User: The target is the molybdopterin synthase sulfur carrier subunit from a Candidatus Geothermarchaeota archaeon.

Target sequence: MRVIIRVYMTLIGKLGWSTKEYTFDRDEIKFLKLVESDPSLYNAIKKYEGDRWRPIILVNGRHIEFLGGFEAVLKDGDSISIFPPLAGG

Starting nanobody, numbered sequentially: QVQLQESGGGLVQPGGSLRLSCAASGSTSSILLYGWYRQPPGKQREWVATIVGEVYPFYADSVKGRFAISRDNAKNTVYLQMNDLKPEDTAVYYCNAPTSSSASWGQGTQVTVSS

A model of the two together, with the target as the first chain:
């Protein structure tokens, strides 16, 4: 399976890329498992310590919390967009 | 608590245009992003568009190139400009504004595209 992740804003500088393809020999993967497979991505996302400081994560344009958050099940061809934590309003 | 009110729905002919509005009130500083969803007759609610900040829009394939989402932070309002409307776009349209602690939905506005 293939999943494409696009990162935005300050995350591009932190990670050194804006778009990265992830490939796994399986039919599906949980988002948490994908993130754990890439230590730099894991560090950029799992450093979040509280609700207001969470990165914004979209799966095919939908906010990941509608899909189970880190437990969201990803499938072949899914597109993920990640923004750094945004201040409210 | 965030409260959302959709407006701008109506009856339109195929090929026509409508602009939906979603006014947010309450704890609007806690809103992370805005989304538009729709529920066609007899079907489940489906995603239409998302905007992050003011300059990062995302669209469902079925509306890409026809619909445009935008946001006016000064008015706490998000818009959905719908062009080249088709009978398949007939639905109740809902806006959504997730916060750090919850998700808020409006009551919906009906869009009907008669063939």
């Amino acid at each position: 399976m293939r999943v494409i992740i696009r990162v935005y804003m300050t995350l591009i500088g932190k990670l050194g890329w804006s778009t990265k393809e992830y490939t796994f020999d399986r039919d599906e993967i949980k988002f948490l498992k994908l993130v754990e497979s890439d230590p730099s991505l894991y560090n950029a996302i799992k450093k979040y310590e509280g609700d207001r400081w969470r990165p914004i994560i979209l799966v095919n344009g939908r906010h990941i919390e509608f899909l189970g958050g880190f437990e969201a099940v990803l499938k072949d061809g899914d597109s993920i967009s990640i923004f750094p934590p945004l201040a409210g309003g | 608590q965030v409260q959302l009110q959709e407006s701008g729905g109506g009856l339109v002919q195929p090929g026509g245009s409508l602009r939906l509005s979603c006014a947010a009130s309450g704890s609007t500083s806690s809103i992370l992003l805005y989304g538009w969803y729709r529920q066609p007759p007899g079907k489940q609610r489906e995603w239409v568009a998302t905007i992050v900040g003011e300059v990062y829009p995302f669209y469902a394939d079925s509306v890409k190139g026809r619909f445009a989402i935008s946001r006016d932070n000064a008015k706490n309002t998000v818009y959905l400009q719908m062009n080249d409307l088709k009978p398949e776009d007939t639905a109740v349209y809902y806006c959504n504004a997730p916060t750090s602690s919850s998700a808020s939905w409006g009551q919906g506005t009906q869009v009907t595209v008669s063939s």

Model: All structures and binding outcomes here are computed predictions, not assay measurements.

User: The first round tries L33K in the binder's CDR1, where leucine rests against target H63. Is binding lost?

Model: Yes, predicted binding declines sharply, and the model cannot place the binder reliably. Lysine probably brings a charge into a spot that suits a nonpolar side chain.

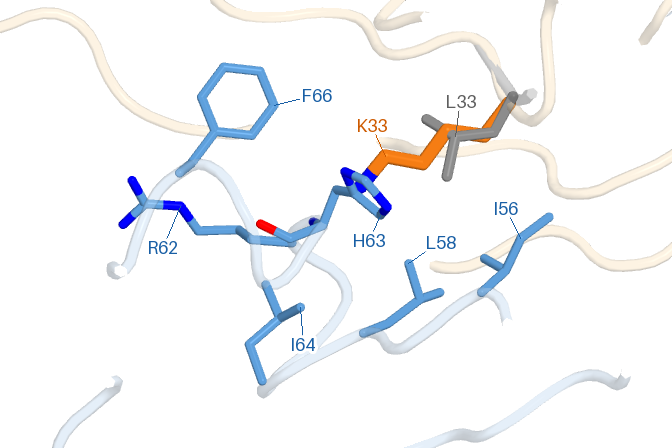
L33K overlaid on the parent pose near target I56, L58 and H63, with the old side chain gray, the new one orange and target residues blue. Only one of the repeated predictions is pictured each time, with dashes for its possible hydrogen bonds; the text follows the consensus of the predictions, so the two can differ.

User: Next come S29K, L33R, T50A and P98L. S29 shares a backbone hydrogen bond with target G89, L33 meets target H63, and P98 grazes it. T50 touches target L58 and hydrogen-bonds to the G61 backbone. What is your best estimate of the effect on binding?

Model: It weakens greatly, by this estimate, with no dependable pose. Another positive charge at 33 is suspect, and alanine lacks the hydroxyl of T50, but no replacement is isolated.

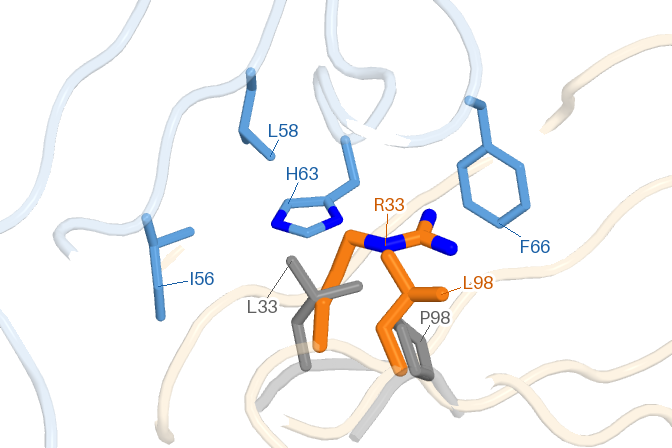
L33R and P98L overlaid on the parent pose near target I56, H63 and F66.

User: Binder L32, in CDR1, lies against target I56. Judge the L32Q variant: does binding drop?

Model: No, it climbs in the prediction, and this becomes the parent sequence. Glutamine keeps the I56 contact and adds a hydrogen bond to the backbone of target L86. The gain likely comes from an amide that can bond where leucine cannot.

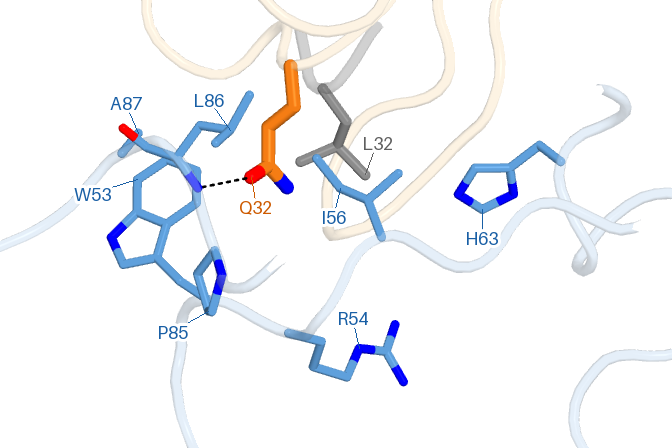
L32Q beside target I56 and L86.

User: In the binder, V55 and S102 have no stable target contact, P98 now rests on target H63, and S100 brushes target R52 and R54. Do V55I, P98L, S100P and S102G together make a weaker binder?

Model: Not weaker; predicted to be stronger, in fact, so all are carried forward. P100 sits against target R52 and W53 and makes a backbone hydrogen bond to R54. L98 keeps H63, while I55 and G102 stay clear. Binder Q32 also gains target W53, A103 reaches target F66, and S29 bonds backbone to backbone with target G88. Proline may steady CDR3, though its share of the gain is unknown.

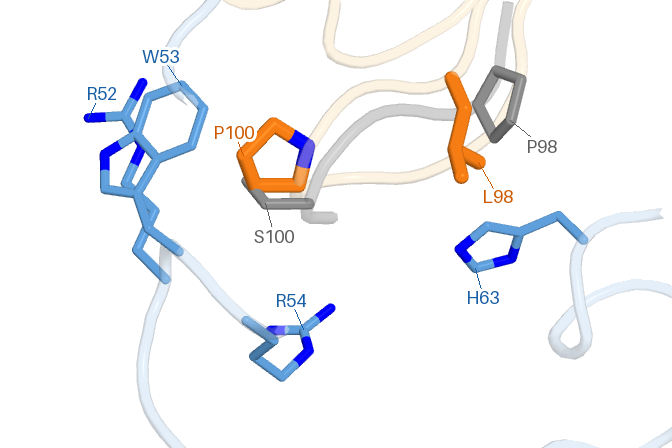
S100P and P98L beside target R52, W53, R54 and H63.

User: Binder I31 skims target A87, G88 and G89. In CDR2, Y56 touches target Y8 and F83, and F58 covers target L58, G61, S81 and F83. Do I31L, Y56W and F58G give the target a stronger partner than the parent sequence?

Model: No, a far weaker one is predicted, without a trustworthy pose. Glycine removes a ring from a largely nonpolar patch, and tryptophan may crowd it; either could be responsible.

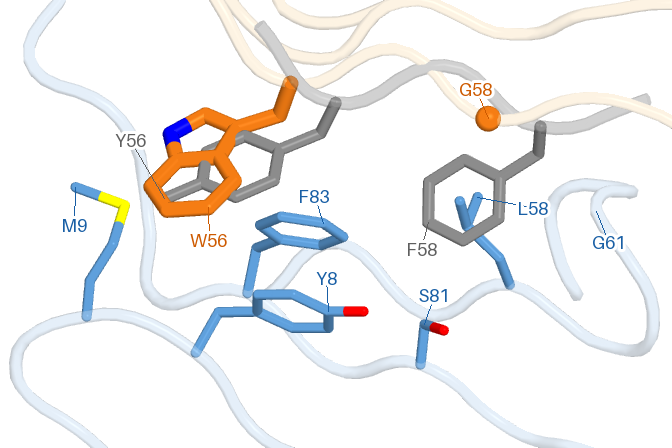
Y56W and F58G near target Y8, L58 and F83.

User: Is binding lost with S29V, I31Y, F58Q and P100D? S29 bonds to the target's G88 backbone, I31 skims that same tail, F58 covers the target's L58 and F83 patch, and P100 meets target R52, W53 and R54.

Model: Yes, computed binding declines steeply, and no clear pose emerges. A polar glutamine seems a poor substitute for the F58 ring, but the other replacements may contribute.

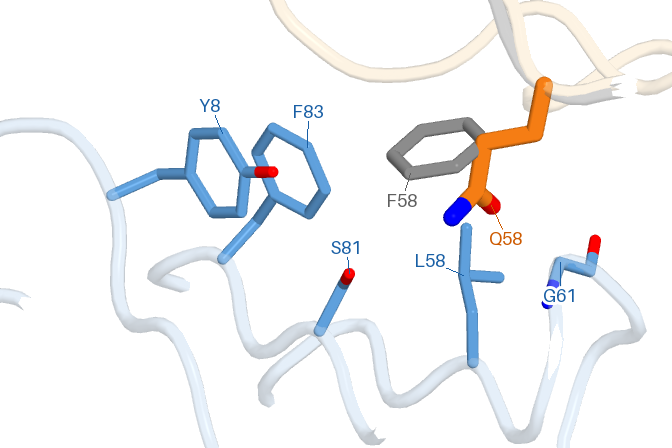
F58Q overlaid on the parent pose near target L58, G61, S81 and F83.

User: Binder S30, in CDR1, only grazes target R52, W53 and G88. Would you estimate that S30V strengthens, weakens or preserves binding?

Model: It roughly preserves it, by this estimate, so the parent sequence stays. Valine settles against target W53, and binder R71 reaches target G89. These contacts may be too peripheral to matter much.

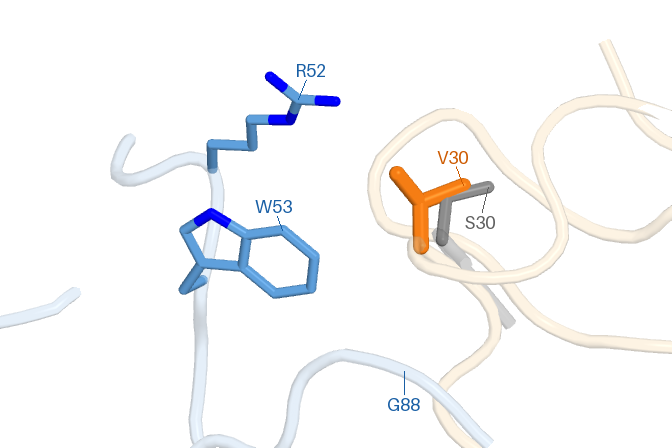
S30V beside target R52, W53 and G88.

User: Now judge S30T, L33V and L98R together. S30 has those same light contacts, while L33 and L98 both lean on target H63. Does binding drop?

Model: No, modelled binding climbs, making this the parent sequence. R98 hydrogen-bonds to target H63 and lies against H63 and E65. V33 touches target I56, and T30 remains marginal. Framework Y37 picks up target F66 as binder A103 loses it. Arginine plausibly suits the acidic E65, and valine keeps 33 nonpolar, but neither is tested alone.

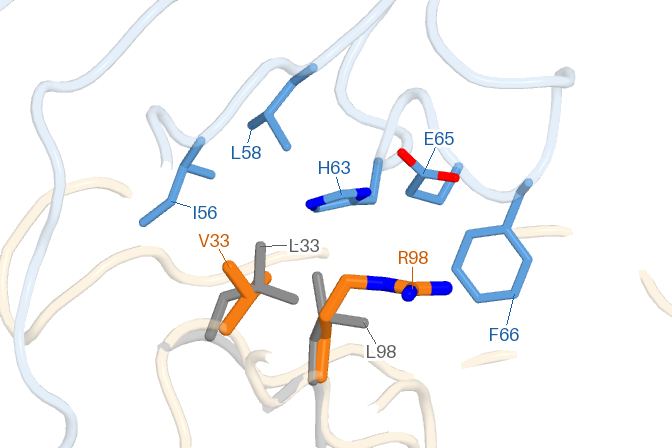
L98R and L33V near target I56, H63 and E65.

User: Binder Y56 now contacts target Y8, M9 and F83. I wonder whether Y56L makes a weaker binder.

Model: Yes, a much weaker one, in the prediction. Leucine still reaches Y8 and F83 but loses M9, and binder V52 loses target I56. Being hydrophobic is apparently not enough here; tyrosine's flat ring and reach probably fit better.

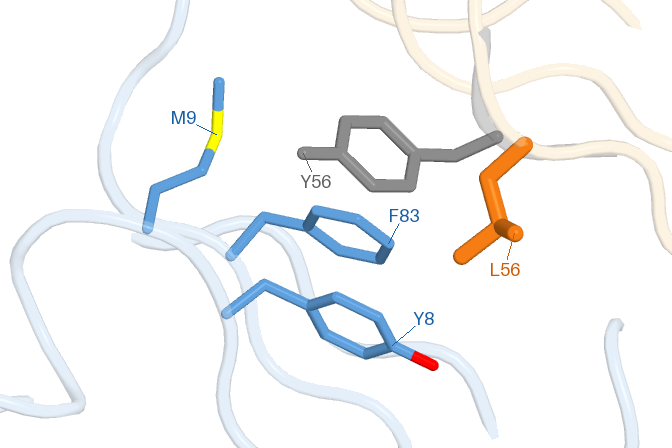
Y56L beside target Y8, M9 and F83.

User: Binder Q32 touches target W53 and I56 and bonds to the L86 backbone. I55 has no steady partner, F58 covers the target's L58 and F83 patch, and P100 rests on target R52 and W53. Could you check whether Q32T, I55K, F58Y and P100D make a stronger partner?

Model: No, a far weaker one is expected, and its placement is uncertain. Threonine is probably too short for the L86 bond, and a hydroxyl at 58 may not fit, but the effects cannot be separated.

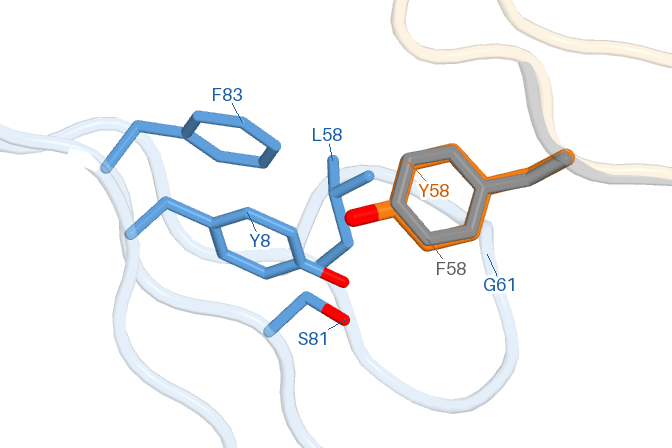
F58Y overlaid on the parent pose near target L58, S81 and F83.

User: Is binding lost with S29L, F58V and R98V? S29 bonds to the target's G88 backbone, F58 spans target L58, G61, S81 and F83, and R98 engages target H63 and E65.

Model: Yes, predicted binding declines heavily. L29 lacks the backbone bond and just brushes target W53 and G88, while V58 only grazes target L58 and G61. V98 touches target H63 and F66, without the hydrogen bond or E65. Binder N96 and A103 gain F66 as Y37 loses it. The losses across all three loops likely outweigh those gains.

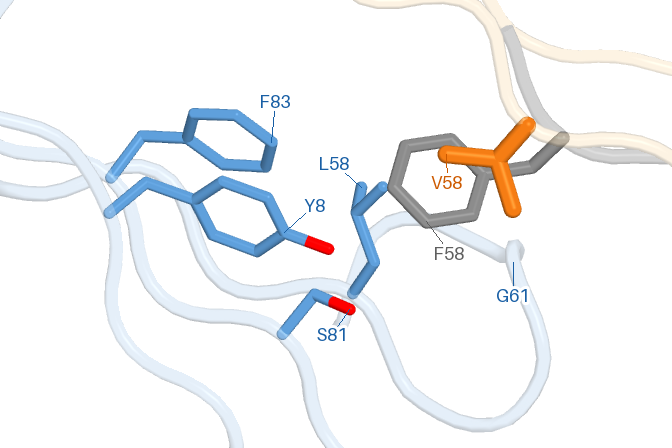
F58V near target L58, G61, S81 and F83.

User: What is your estimate for Y56R, R98N and P100D? Y56 lies on target Y8, M9 and F83, R98 on target H63 and E65, and P100 on target R52 and W53.

Model: Binding weakens greatly, by this estimate, with no reliable pose. Losing the Y56 ring may be enough, given Y56L. Aspartate might seem a match for target R52, but any benefit is hidden in this combination.

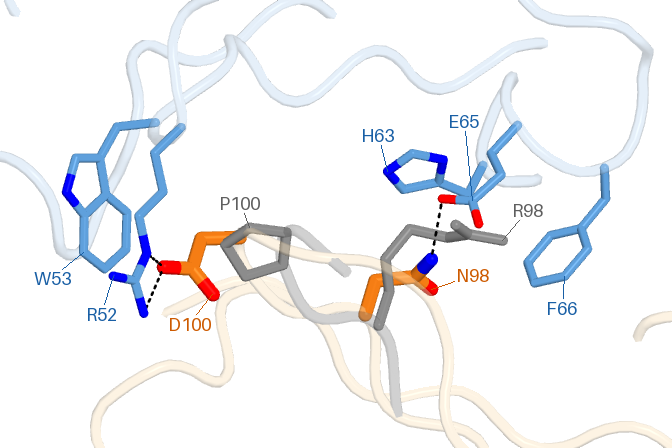
R98N and P100D near target R52, W53, H63 and E65.

User: Binder V52 touches target I56 and F83, F58 also meets F83 and its neighbors, and R98 bonds to target H63. Judge V52A, F58L and R98T: does binding drop?

Model: Yes, it drops a long way in the model, which finds no convincing pose. Shrinking both CDR2 side chains may leave gaps around target F83, and threonine lacks arginine's reach. Their separate costs are unknown.

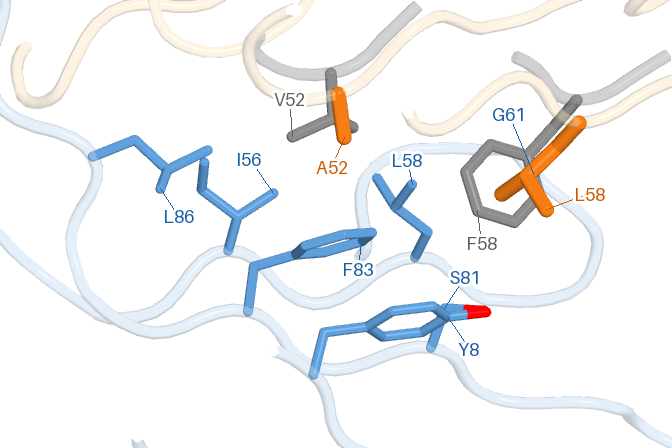
F58L and V52A near target I56, L58 and F83.

User: P100, in CDR3, rests on target R52 and W53. Does P100T alone make this a weaker binder?

Model: Not weaker, just about equivalent in the prediction, and the parent sequence is retained. Threonine keeps both contacts. Binder T28 and Q32 gain hydrogen bonds to the backbones of target G89 and R54, respectively, while R98 loses its bond to H63. Proline's rigidity therefore seems dispensable.

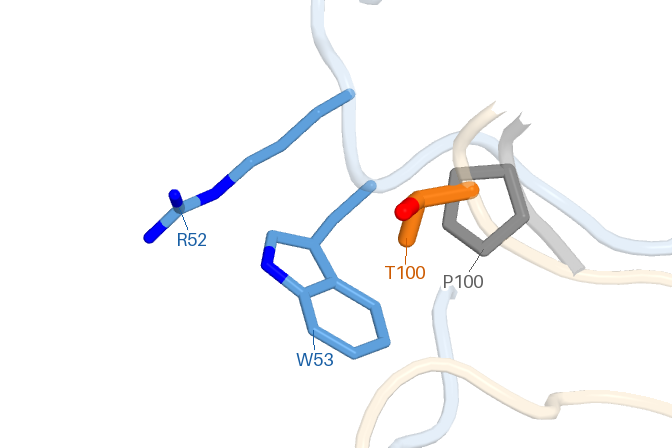
P100T beside target R52 and W53.

User: S29 bonds to the target's G88 backbone. T50 touches target L58 and bonds to the G61 backbone, and F58 contacts both too. Do S29V, T50L and F58Q give the target a stronger partner?

Model: No, a much weaker one by prediction, with the pose unresolved. Leucine cannot make threonine's side-chain hydrogen bond, and glutamine removes the neighboring ring. Either could upset CDR2, and S29V may add to the cost.

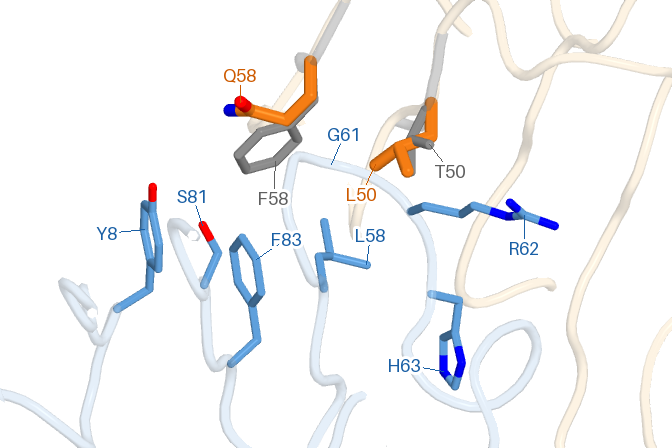
F58Q and T50L overlaid on the parent pose near target L58, G61 and F83.

User: Is binding lost with T50F alone, replacing that threonine beside target L58 and G61?

Model: Yes, computed binding falls sharply, and no credible pose remains. Phenylalanine is bulky and has no hydroxyl. With alanine and leucine also appearing only in much poorer variants, this site probably needs both compactness and a hydrogen bond.

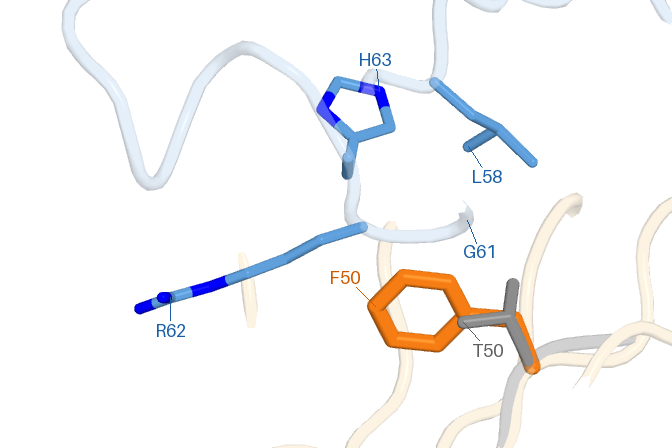
T50F overlaid on the parent pose near target L58, G61 and H63.

User: S29 bonds to the target's G88 backbone, V33 touches target I56, and R98 meets target H63 and E65. How would you estimate the effect of S29G, V33R and R98Y?

Model: Binding weakens severely, by this estimate, and the binder has no settled placement. A positive charge at 33 echoes L33K, though a more flexible CDR1 or the loss of R98 could also matter.

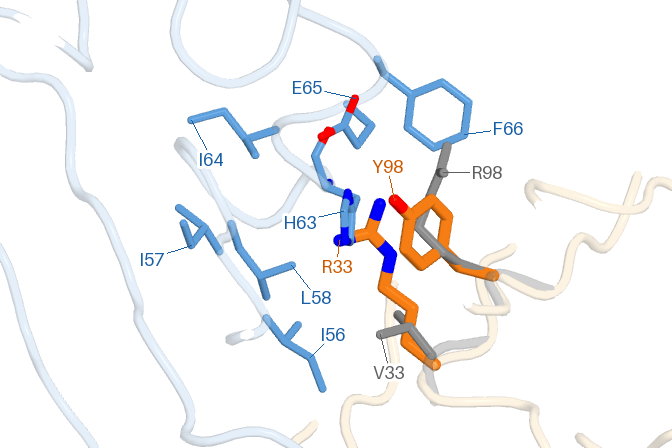
R98Y and V33R overlaid on the parent pose near target I56, H63 and E65.

User: Which design is best overall, and what does this target want?

Model: The best comes from the eighth round, with a confidently modelled interface and far better predicted binding than the start. It carries S30T, L32Q, L33V, V55I, P98R, S100P and S102G.

Final sequence: QVQLQESGGGLVQPGGSLRLSCAASGSTSTIQVYGWYRQPPGKQREWVATIVGEIYPFYADSVKGRFAISRDNAKNTVYLQMNDLKPEDTAVYYCNARTPSGASWGQGTQVTVSS

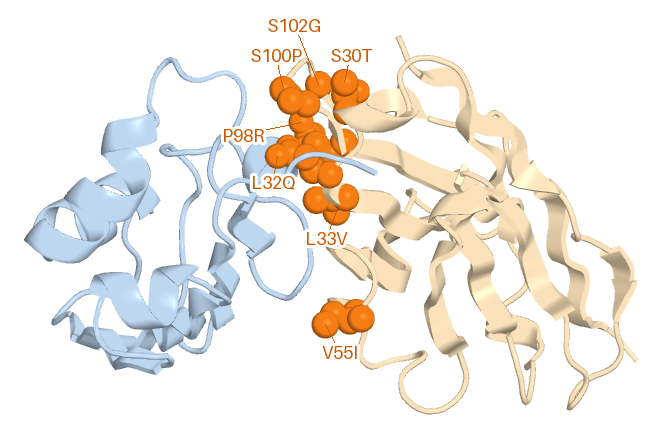
The final complex, with the target pale blue, the binder pale orange and side chains that differ from the start as orange spheres.

The predictions favor a close-fitting CDR2, with binder V52, Y56 and F58 covering the target surface formed by Y8, M9, I56, L58 and F83, and a compact T50 bonding to the target's G61 backbone. In the binder's framework, W47 lies on target N60, G61 and R62, while Y37 and W105 meet target F66.

In CDR1, they favor glutamine at 32 to reach the target's L86 backbone and a modest nonpolar residue at 33, with S29 bonding to target G88. In CDR3, arginine at 98 appears to suit target H63 and E65, although it is never isolated. Binder position 30 tolerates serine or valine, with threonine in the best design, and 100 accepts proline or threonine.

The clearest things to avoid, by these predictions, are lysine at 33, a bulky ring at 50 and leucine for Y56. Every variant that replaces S29 or F58, or puts aspartate at 100, also fares much worse, but always alongside other replacements, so those warnings are less certain.